Engineer: The target is a lipoyl-binding domain-containing protein from Actinomycetes: MGDVVPVKMPKLTMAATEATFLEWLVEDGAAVAEGEPIYTVATDKVENEVESPATGTLRHGDAEPETDYPVGTQLGMIETR

The starting binder is a nanobody: QWQLVESGGGLVQAGGSLRLSCTASGFTVSGHSMGWYRQTAGNEREWVAFIFTRGKTLYADSVKGRFTISRDNAKNTVYLQMNSLKPEDTAVYYCATSLDDDNYELSWGQGTPVTVSS

In silico complex, binder last:
């Protein structure tokens, strides 16, 4: 049956404890492949695309654009099968 | 040290209802996304329901419309209301959350068994 892989705010630098969620690159409910960019985040210096941790169906969580979240905050999930 | 304790499982007839509870200690449920999973003998655990930190909920297709996840922050407890139960809902039910910032590994409770008889 279905399994899920969490999508979390990544640790962008060794010192970072939070980052800004910018936007999803893939629509809620759409298929994604492992390694495909699925959302963007920023620190005060750079924006990064974050890749899907798994192949499956992306489900958005409730992160708001341009809002800071601690590293490890679950932003969504990948529903695998 | 953190702990998740599930309760409320039992034996129920098909078409019946149960409410499961998952009480946390050592962390606050309001600060974490929380999920319910279930497992039958010889199978992998499967995701059932999920609640994000701001309150959005998601459900597996097999339970959508029958199960409702909710959270009571004052009691540090997450609930799973299970209605219109079917024999195929028979499983051990676990709540879980991710407490480690750097990986996807879940922290689990011990589980509460649910048996739905026909």
């Amino acid at each position: 049956m279905g399994d899920v892989v969490p999508v979390k705010m990544p640790k962008l630098t060794m010192a970072a404890t939070e980052a800004t969620f910018l936007e999803w690159l893939v629509e809620d409910g759409a298929a994604v492949a492992e390694g495909e960019p699925i959302y963007t985040v920023a620190t005060d210096k750079v924006e990064n695309e974050v890749e899907s941790p798994a192949t499956g169906t992306l489900r958005h969580g409730d992160a708001e654009p341009e809002t800071d979240y601690p590293v490890g905050t679950q932003l969504g999930m990948i529903e695998t099968r | 040290q953190w702990q998740l304790v599930e309760s409320g499982g039992g034996l129920v007839q098909a078409g019946g209802s149960l409410r499961l509870s998952c009480t946390a200690s050592g962390f606050t449920v309001s600060g974490h996304s929380m999920g319910w999973y279930r497992q039958t003998a010889g199978n992998e655990r499967e995701w059932v329901a999920f609640i994000f930190t701001r309150g959005k909920t998601l459900y597996a297709d097999s339970v959508k419309g029958r199960f409702t996840i909710s959270r009571d922050n004052a009691k540090n407890t997450v609930y799973l209301q299970m209605n219109s139960l079917k024999p195929e809902d028979t499983a051990v039910y676990y709540c879980a959350t991710s407490l480690d910032d750097d990986n996807y590994e879940l922290s689990w409770g011990q589980g509460t068994p649910v048996t739905v008889s026909s």

Where do they meet?

Analyst: On a surface of target strands and loops. Numbering runs sequentially along each chain, without an antibody scheme. The binder's CDR2 lies against the target's Gly61 and Asp62, CDR1 touches its Gln74, and CDR3 reaches its Pro6, Lys8 and Val71. The binder's framework Trp47 covers target Val4, Met77 and Glu79. All structures and outcomes here are computed, not measured.

Engineer: How does a first round of Lys56 to Thr with Asp100 to Tyr affect the bound state?

Analyst: It is predicted to be destabilised, so the start remains the incumbent, our best design so far. Binder Lys56 forms a salt bridge with target Asp28 and hydrogen bonds with His60 and Asp62, while the backbone of binder Asp100 bonds to target Lys8. The variant cannot be placed reliably, and neither edit can be blamed alone.

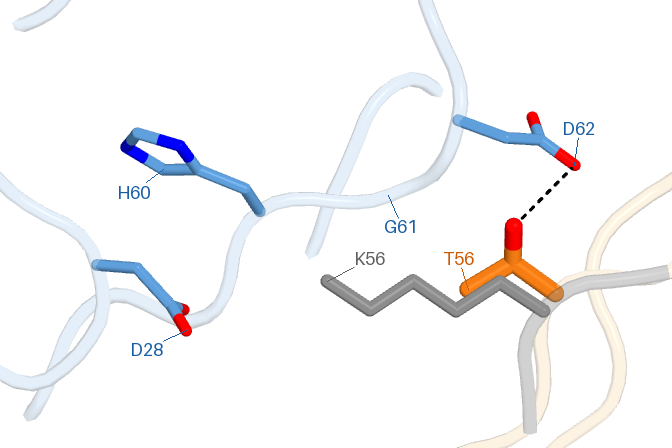
Lys56 to Thr, with the old side chain gray, the new one orange, and target Asp28, His60, Gly61 and Asp62 blue. Here and below, any dashes link polar atoms that lie close in one sampled model; the text counts only contacts that most of the models share.

Engineer: Which direction does binding move with Tyr104 to Asn?

Analyst: Upward, in the prediction, and the edit is kept. In CDR3, the tyrosine rests against target Pro6 and Pro53, whereas asparagine retains only Pro6. A smaller side chain may fit this spot more easily, though the contacts alone don't explain the gain.

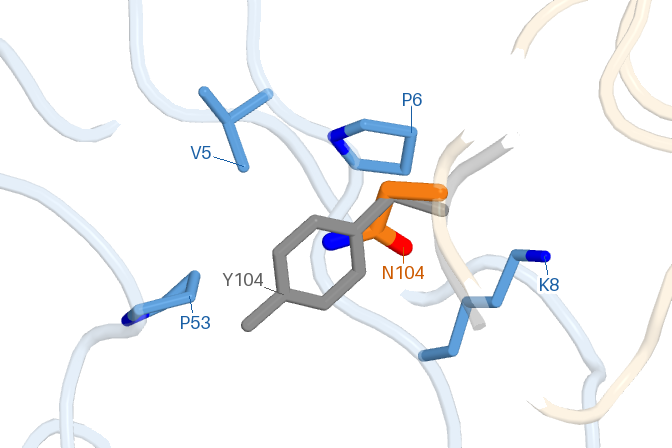
Tyr104 to Asn, beside target Val5, Pro6, Lys8 and Pro53.

Engineer: Does Gly55 to Ser with Lys56 to Glu enhance binding?

Analyst: No, predicted binding falls sharply, and the incumbent stands. Both original CDR2 residues bond through their backbones to target Asp62. The variant has no dependable pose, but glutamate would bring negative charge near target Asp28 and Asp62. Repulsion is plausible, although the serine may also contribute.

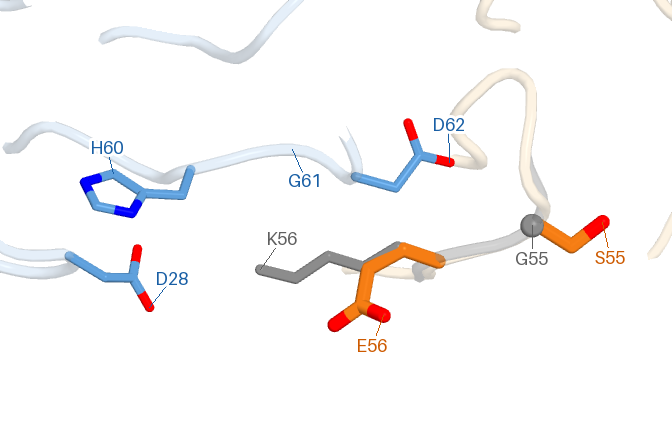
Lys56 to Glu and Gly55 to Ser, with target Asp28, His60, Gly61 and Asp62.

Engineer: Say we change Ser98 to Arg. Gain, loss, or no real change?

Analyst: A predicted loss, so serine stays. Its hydrogen bond to target Lys8 gives way to arginine lying against target Pro6. Binder Asp100 also loses its bond to Lys8, and binder Asp101 its contact with target Gly72, although binder Asn104 gains a bond to Lys8. A long, positive side chain probably sits poorly beside that lysine.

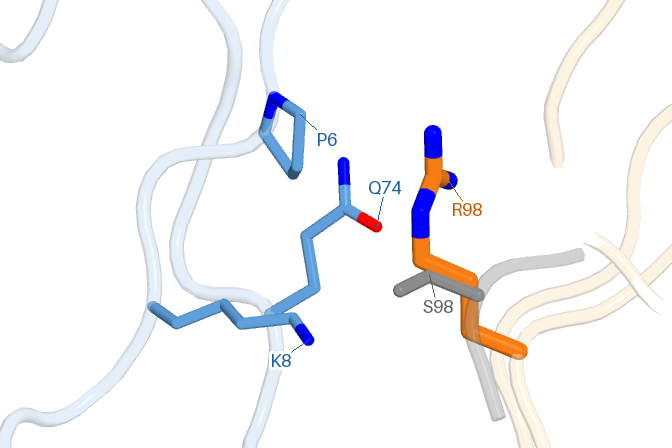
Ser98 to Arg, with target Pro6, Lys8 and Gln74.

Engineer: What does Asp101 to Thr do to the bound state?

Analyst: It is essentially unaltered in the model, and the edit is dropped. Either residue at this CDR3 position leans on the target's loop at Val71 and Gly72, suggesting that the contact needs no negative charge.

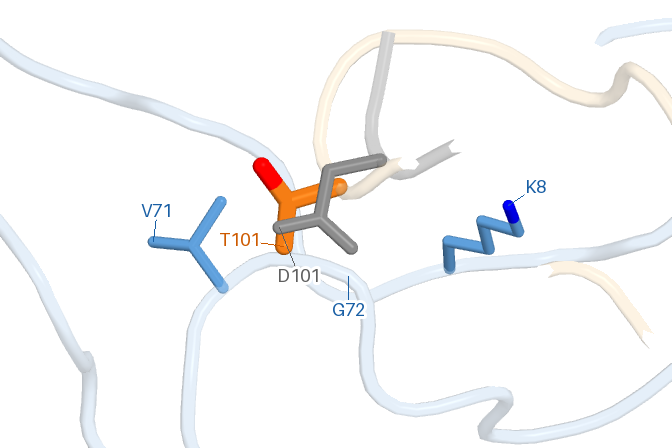
Asp101 to Thr, near target Lys8, Val71 and Gly72.

Engineer: Which way does binding go with Gly55 to Asp?

Analyst: Predicted binding stays about flat, so glycine remains. Its backbone bond to target Asp62 becomes a glancing contact, and binder Lys56 loses its own backbone bond there. The contacts don't explain why this costs so little.

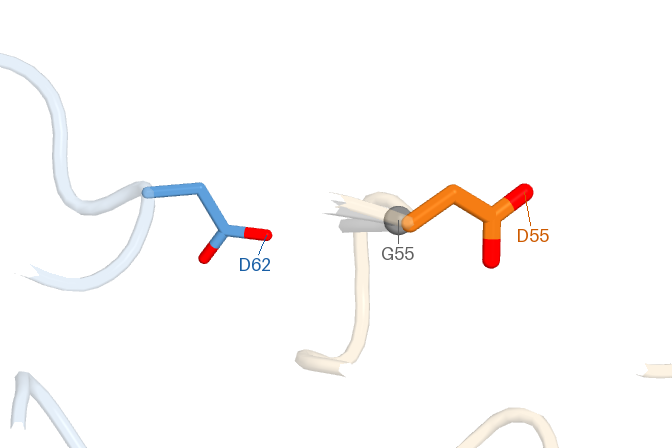
Gly55 to Asp, beside target Asp62.

Engineer: Does Ser33 to Leu improve binding?

Analyst: No, it is expected to reduce binding, and the incumbent holds. This CDR1 serine sits against target Gln74, and with leucine the binder's placement becomes uncertain. I infer that there is too little room for a larger side chain.

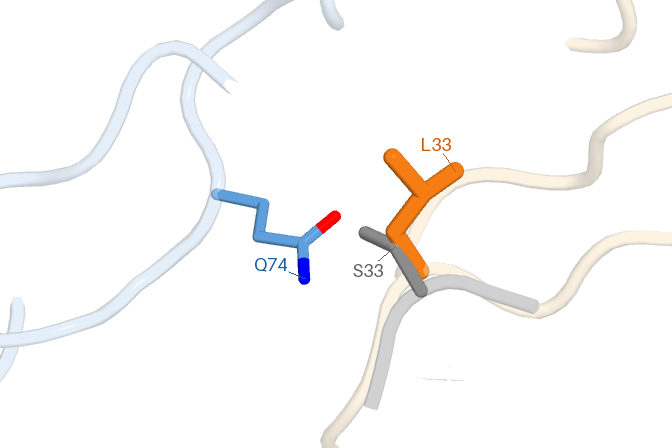
Ser33 to Leu, beside target Gln74.

Engineer: Suppose we combine Lys56 to Gln, Asp101 to Phe and Asn103 to Glu. Gain, loss, or neither?

Analyst: A large predicted loss, and none is kept. The edits disturb the binder's salt bridge to target Asp28, put a bulky ring by target Val71 and Gly72, and alter a residue whose backbone bonds to target Lys8. Without a trustworthy structure, their effects cannot be separated.

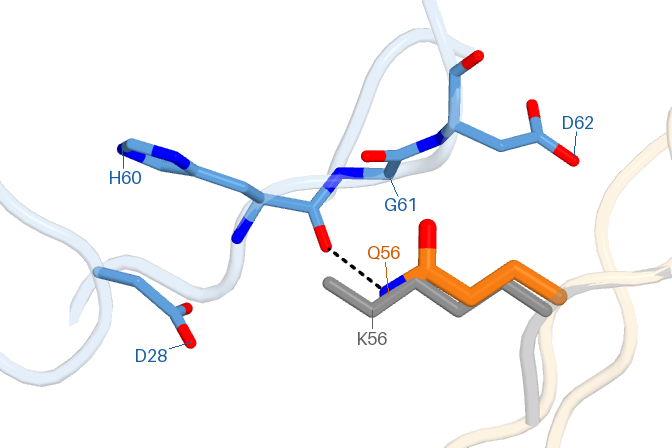
Lys56 to Gln, with target Asp28, His60, Gly61 and Asp62.

Engineer: How does the bound state respond to Phe52 to Tyr, Asp100 to Arg and Asn104 to Asp?

Analyst: It is strongly destabilised in the prediction, so the incumbent stays. Binder Phe52 nestles among target Gly61, Asp62, Gln74 and Gly76, where an added hydroxyl might not fit. Arginine could repel target Lys8, and the new aspartate puts a charge by target Pro6. These are only possibilities, since no clear pose emerges.

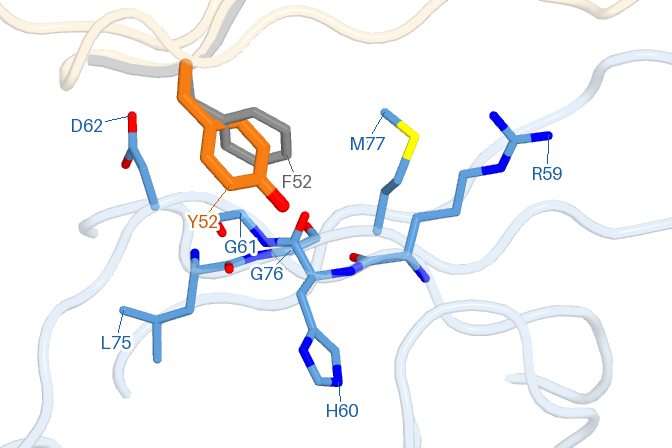
Phe52 to Tyr, laid onto the earlier design's pose, with target residues including Gly61, Asp62, Gly76 and Met77.

Engineer: Where does binding move with Ser33 to Ala and Asp101 to Pro?

Analyst: Sharply upward, as modelled, and both edits enter the incumbent. Alanine keeps the contact with target Gln74 while shedding a hydroxyl. Proline only grazes target Lys8, Val71 and Gly72, where aspartate rested on the latter two. Elsewhere, binder Trp47 gains a hydrogen bond to target Glu79, and binder Arg54 gains one to the backbone of target Asp62. Alanine may be easier to bury and proline may stiffen CDR3, but neither is tested alone.

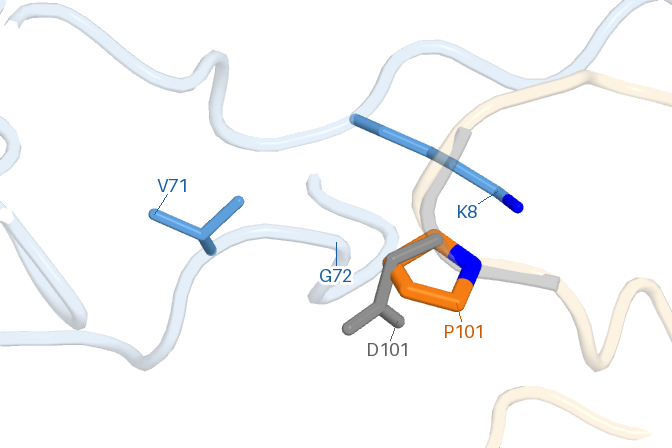
Asp101 to Pro, near target Lys8, Val71 and Gly72.

Engineer: Does Lys56 to Asn enhance binding?

Analyst: No, computed binding weakens, and the edit is dropped. In this incumbent, lysine bonds to the backbone of target His60 and, through its own backbone, to target Asp62. Asparagine exchanges those for a bond to the backbone of target Gly61, while still touching Asp62. That appears to be a poor trade.

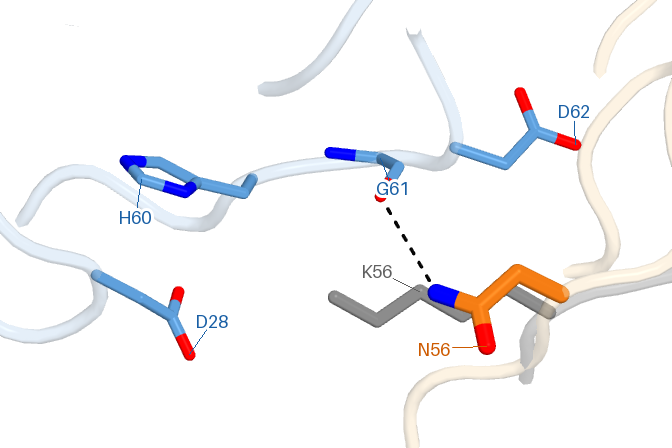
Lys56 to Asn, with target Asp28, His60, Gly61 and Asp62.

Engineer: Say we introduce Lys56 to Gly, Asn103 to Asp and Asn104 to Thr. Gain, loss, or no real change?

Analyst: A predicted gain, and all three carry forward. Glycine gives up the lysine's other contacts but keeps the backbone bond to target Asp62. Aspartate preserves the backbone bond to target Lys8, and threonine, like the asparagine, touches target Val5 and Pro6. Binder Arg54 loses its bond to the target's Asp62 backbone. The contacts don't account for the gain, though glycine might ease the CDR2 turn.

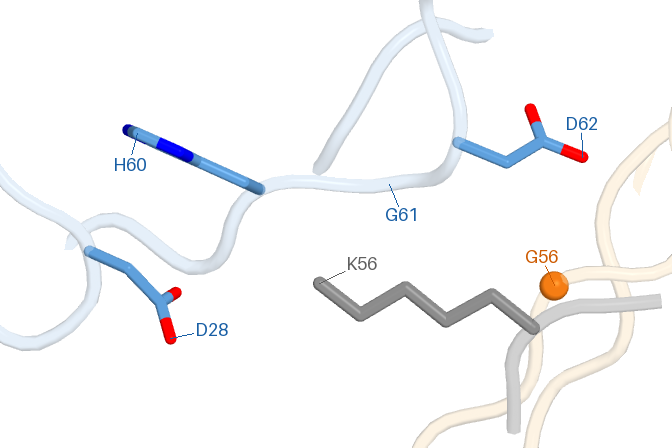
Lys56 to Gly, with target Asp28, His60, Gly61 and Asp62.

Engineer: How would you characterise the bound state with Gly31 to Thr, Gly56 to Lys and Thr104 to Tyr?

Analyst: Greatly destabilised, by prediction, so the incumbent holds. Binder residue 31 makes no lasting target contact either way. Lysine regains target Asp28 and His60, and tyrosine adds target Pro53. Meanwhile, binder Phe52 loses target Asp62, and binder Arg54 shifts its packing from target Tyr69 to Glu64. Added contacts can thus accompany a worse result, and no single edit is isolated as the cause.

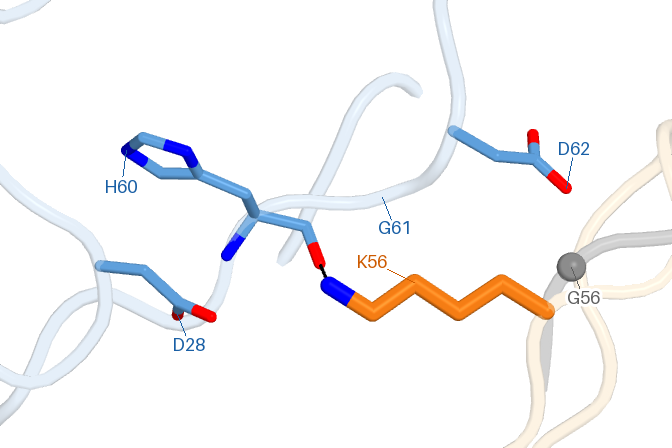
Gly56 to Lys, with target Asp28, His60, Gly61 and Asp62.

Engineer: Which direction does binding take with Phe50 to Pro and Asp103 to Ile?

Analyst: Downward in the model, and neither is kept. The CDR2 phenylalanine covers target Val4 and Met77. Proline reaches only Met77, although binder Tyr37 picks up Val4. Isoleucine retains the backbone bond to target Lys8. I suspect the lost ring or a strand distorted by proline, but the round doesn't separate the edits.

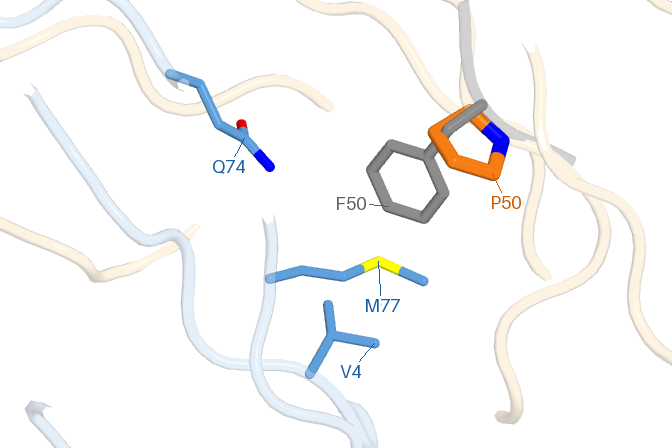
Phe50 to Pro, with target Val4, Gln74 and Met77.

Engineer: Do Thr53 to Val, Arg54 to Lys and Thr104 to Ala enhance binding?

Analyst: No, predicted binding is about the same, and the incumbent remains. Valine settles against target Tyr69 and Thr73, where threonine only brushed Asp62 and Thr73. Lysine keeps the backbone bond to target Asp62 but lacks arginine's salt bridge to Glu64. Alanine holds target Pro6 and loses Val5. With binder Phe52 and Pro101 gaining packing on target Leu75 and Val71 respectively, gains and losses may cancel.

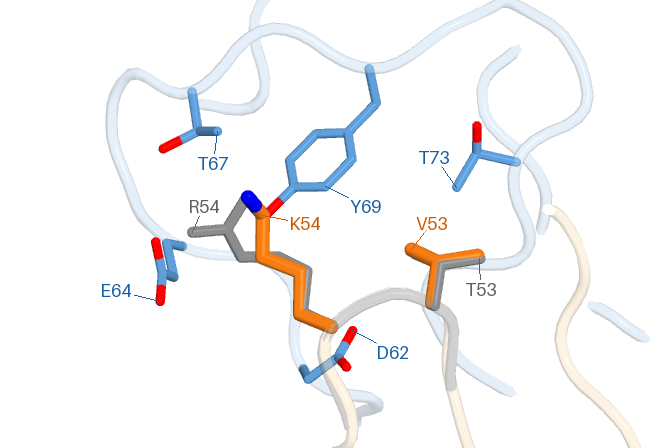
Arg54 to Lys and Thr53 to Val, with target Asp62, Glu64, Thr67, Tyr69 and Thr73.

Engineer: And Ala33 to Glu: gain, loss, or neither?

Analyst: A large computed loss, so alanine stays. It fits against target Gln74, whereas the glutamate variant has no reliable placement. As with leucine, crowding is a likely cause, perhaps compounded here by burying a charge.

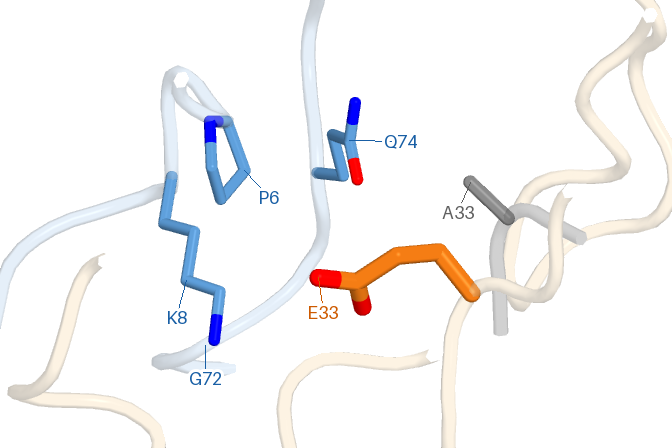
Ala33 to Glu, with target Pro6, Lys8, Gly72 and Gln74.

Engineer: What is the impact of Met34 to Ile, Thr53 to Pro and Arg54 to Leu on the bound state?

Analyst: It is predicted to be much less stable, and all three are dropped. Binder residue 34 has no consistent target contact in either form. Proline skims target Asp62 and Gln74. Leucine keeps the backbone bond to target Asp62 but loses Tyr69 and the salt bridge to Glu64. Since the lysine variant also lacks that bridge at no net cost, altered loop shape or internal packing may contribute.

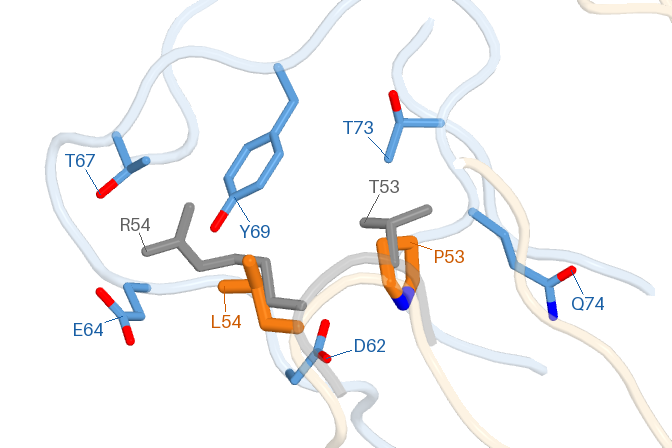
Arg54 to Leu and Thr53 to Pro, with target residues including Asp62, Glu64, Tyr69 and Gln74.

Engineer: Which way does binding move with Asp103 to Asn?

Analyst: Nowhere much in the prediction, so aspartate stays. Both residues bond to target Lys8 through the binder's backbone, which probably explains why the charge matters little.

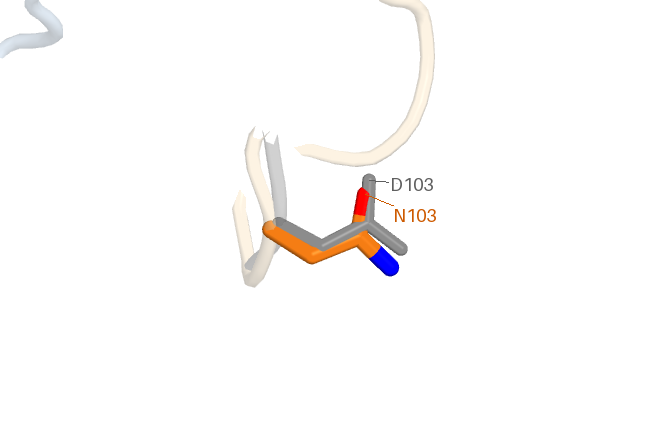
Asp103 to Asn, with no target residue close enough to be drawn.

Engineer: Which design comes out best overall?

Analyst: The incumbent from round twelve, predicted to bind far better than the start. It carries Ser33 to Ala, Lys56 to Gly, Asp101 to Pro, Asn103 to Asp and Tyr104 to Thr, and its interface is modelled with confidence: QWQLVESGGGLVQAGGSLRLSCTASGFTVSGHAMGWYRQTAGNEREWVAFIFTRGGTLYADSVKGRFTISRDNAKNTVYLQMNSLKPEDTAVYYCATSLDPDDTELSWGQGTPVTVSS

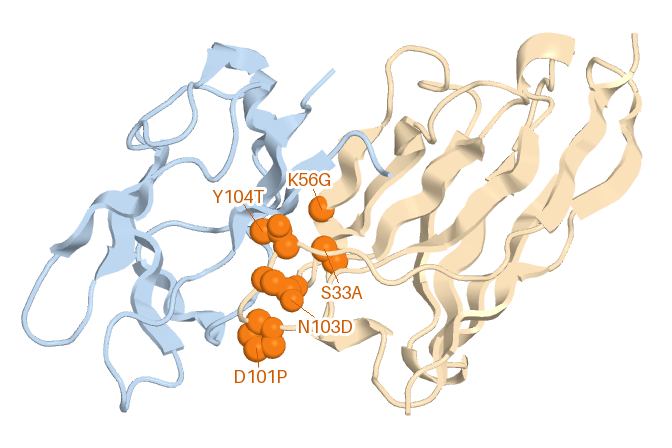
The whole final complex, with the target pale blue, the binder pale orange, and side chains that differ from the start as orange spheres.

Engineer: So what does this target want from a binder?

Analyst: The predictions favor an aromatic and hydrophobic centre. Binder Trp47 and Phe50 cover target Val4 and Met77, binder Leu58 adjoins that methionine, and binder Phe52 lies over target Gly61 and Gly76. Beside target Gln74, they favor a small residue at binder position 33, with alanine in the best design.

Around that centre, much of the hydrogen bonding uses the binder's backbone. Binder Arg54, Gly55 and Gly56 engage target Asp62 this way, with the arginine also pairing with target Glu64. Binder Ser98 and the backbones of Asp100 and Asp103 hold target Lys8, and asparagine serves equally at 103. The favored CDR3 has a modest side chain at 104 against target Pro6, plus proline at 101, though that proline and Gly56 succeed only alongside other edits.

The predictions argue against leucine or glutamate at binder position 33, arginine at 98, tyrosine at 104 and asparagine at 56. Less certainly, because those edits come in groups, they also discourage glutamate at 56, bulky replacements at 100, and proline at 50 or 53.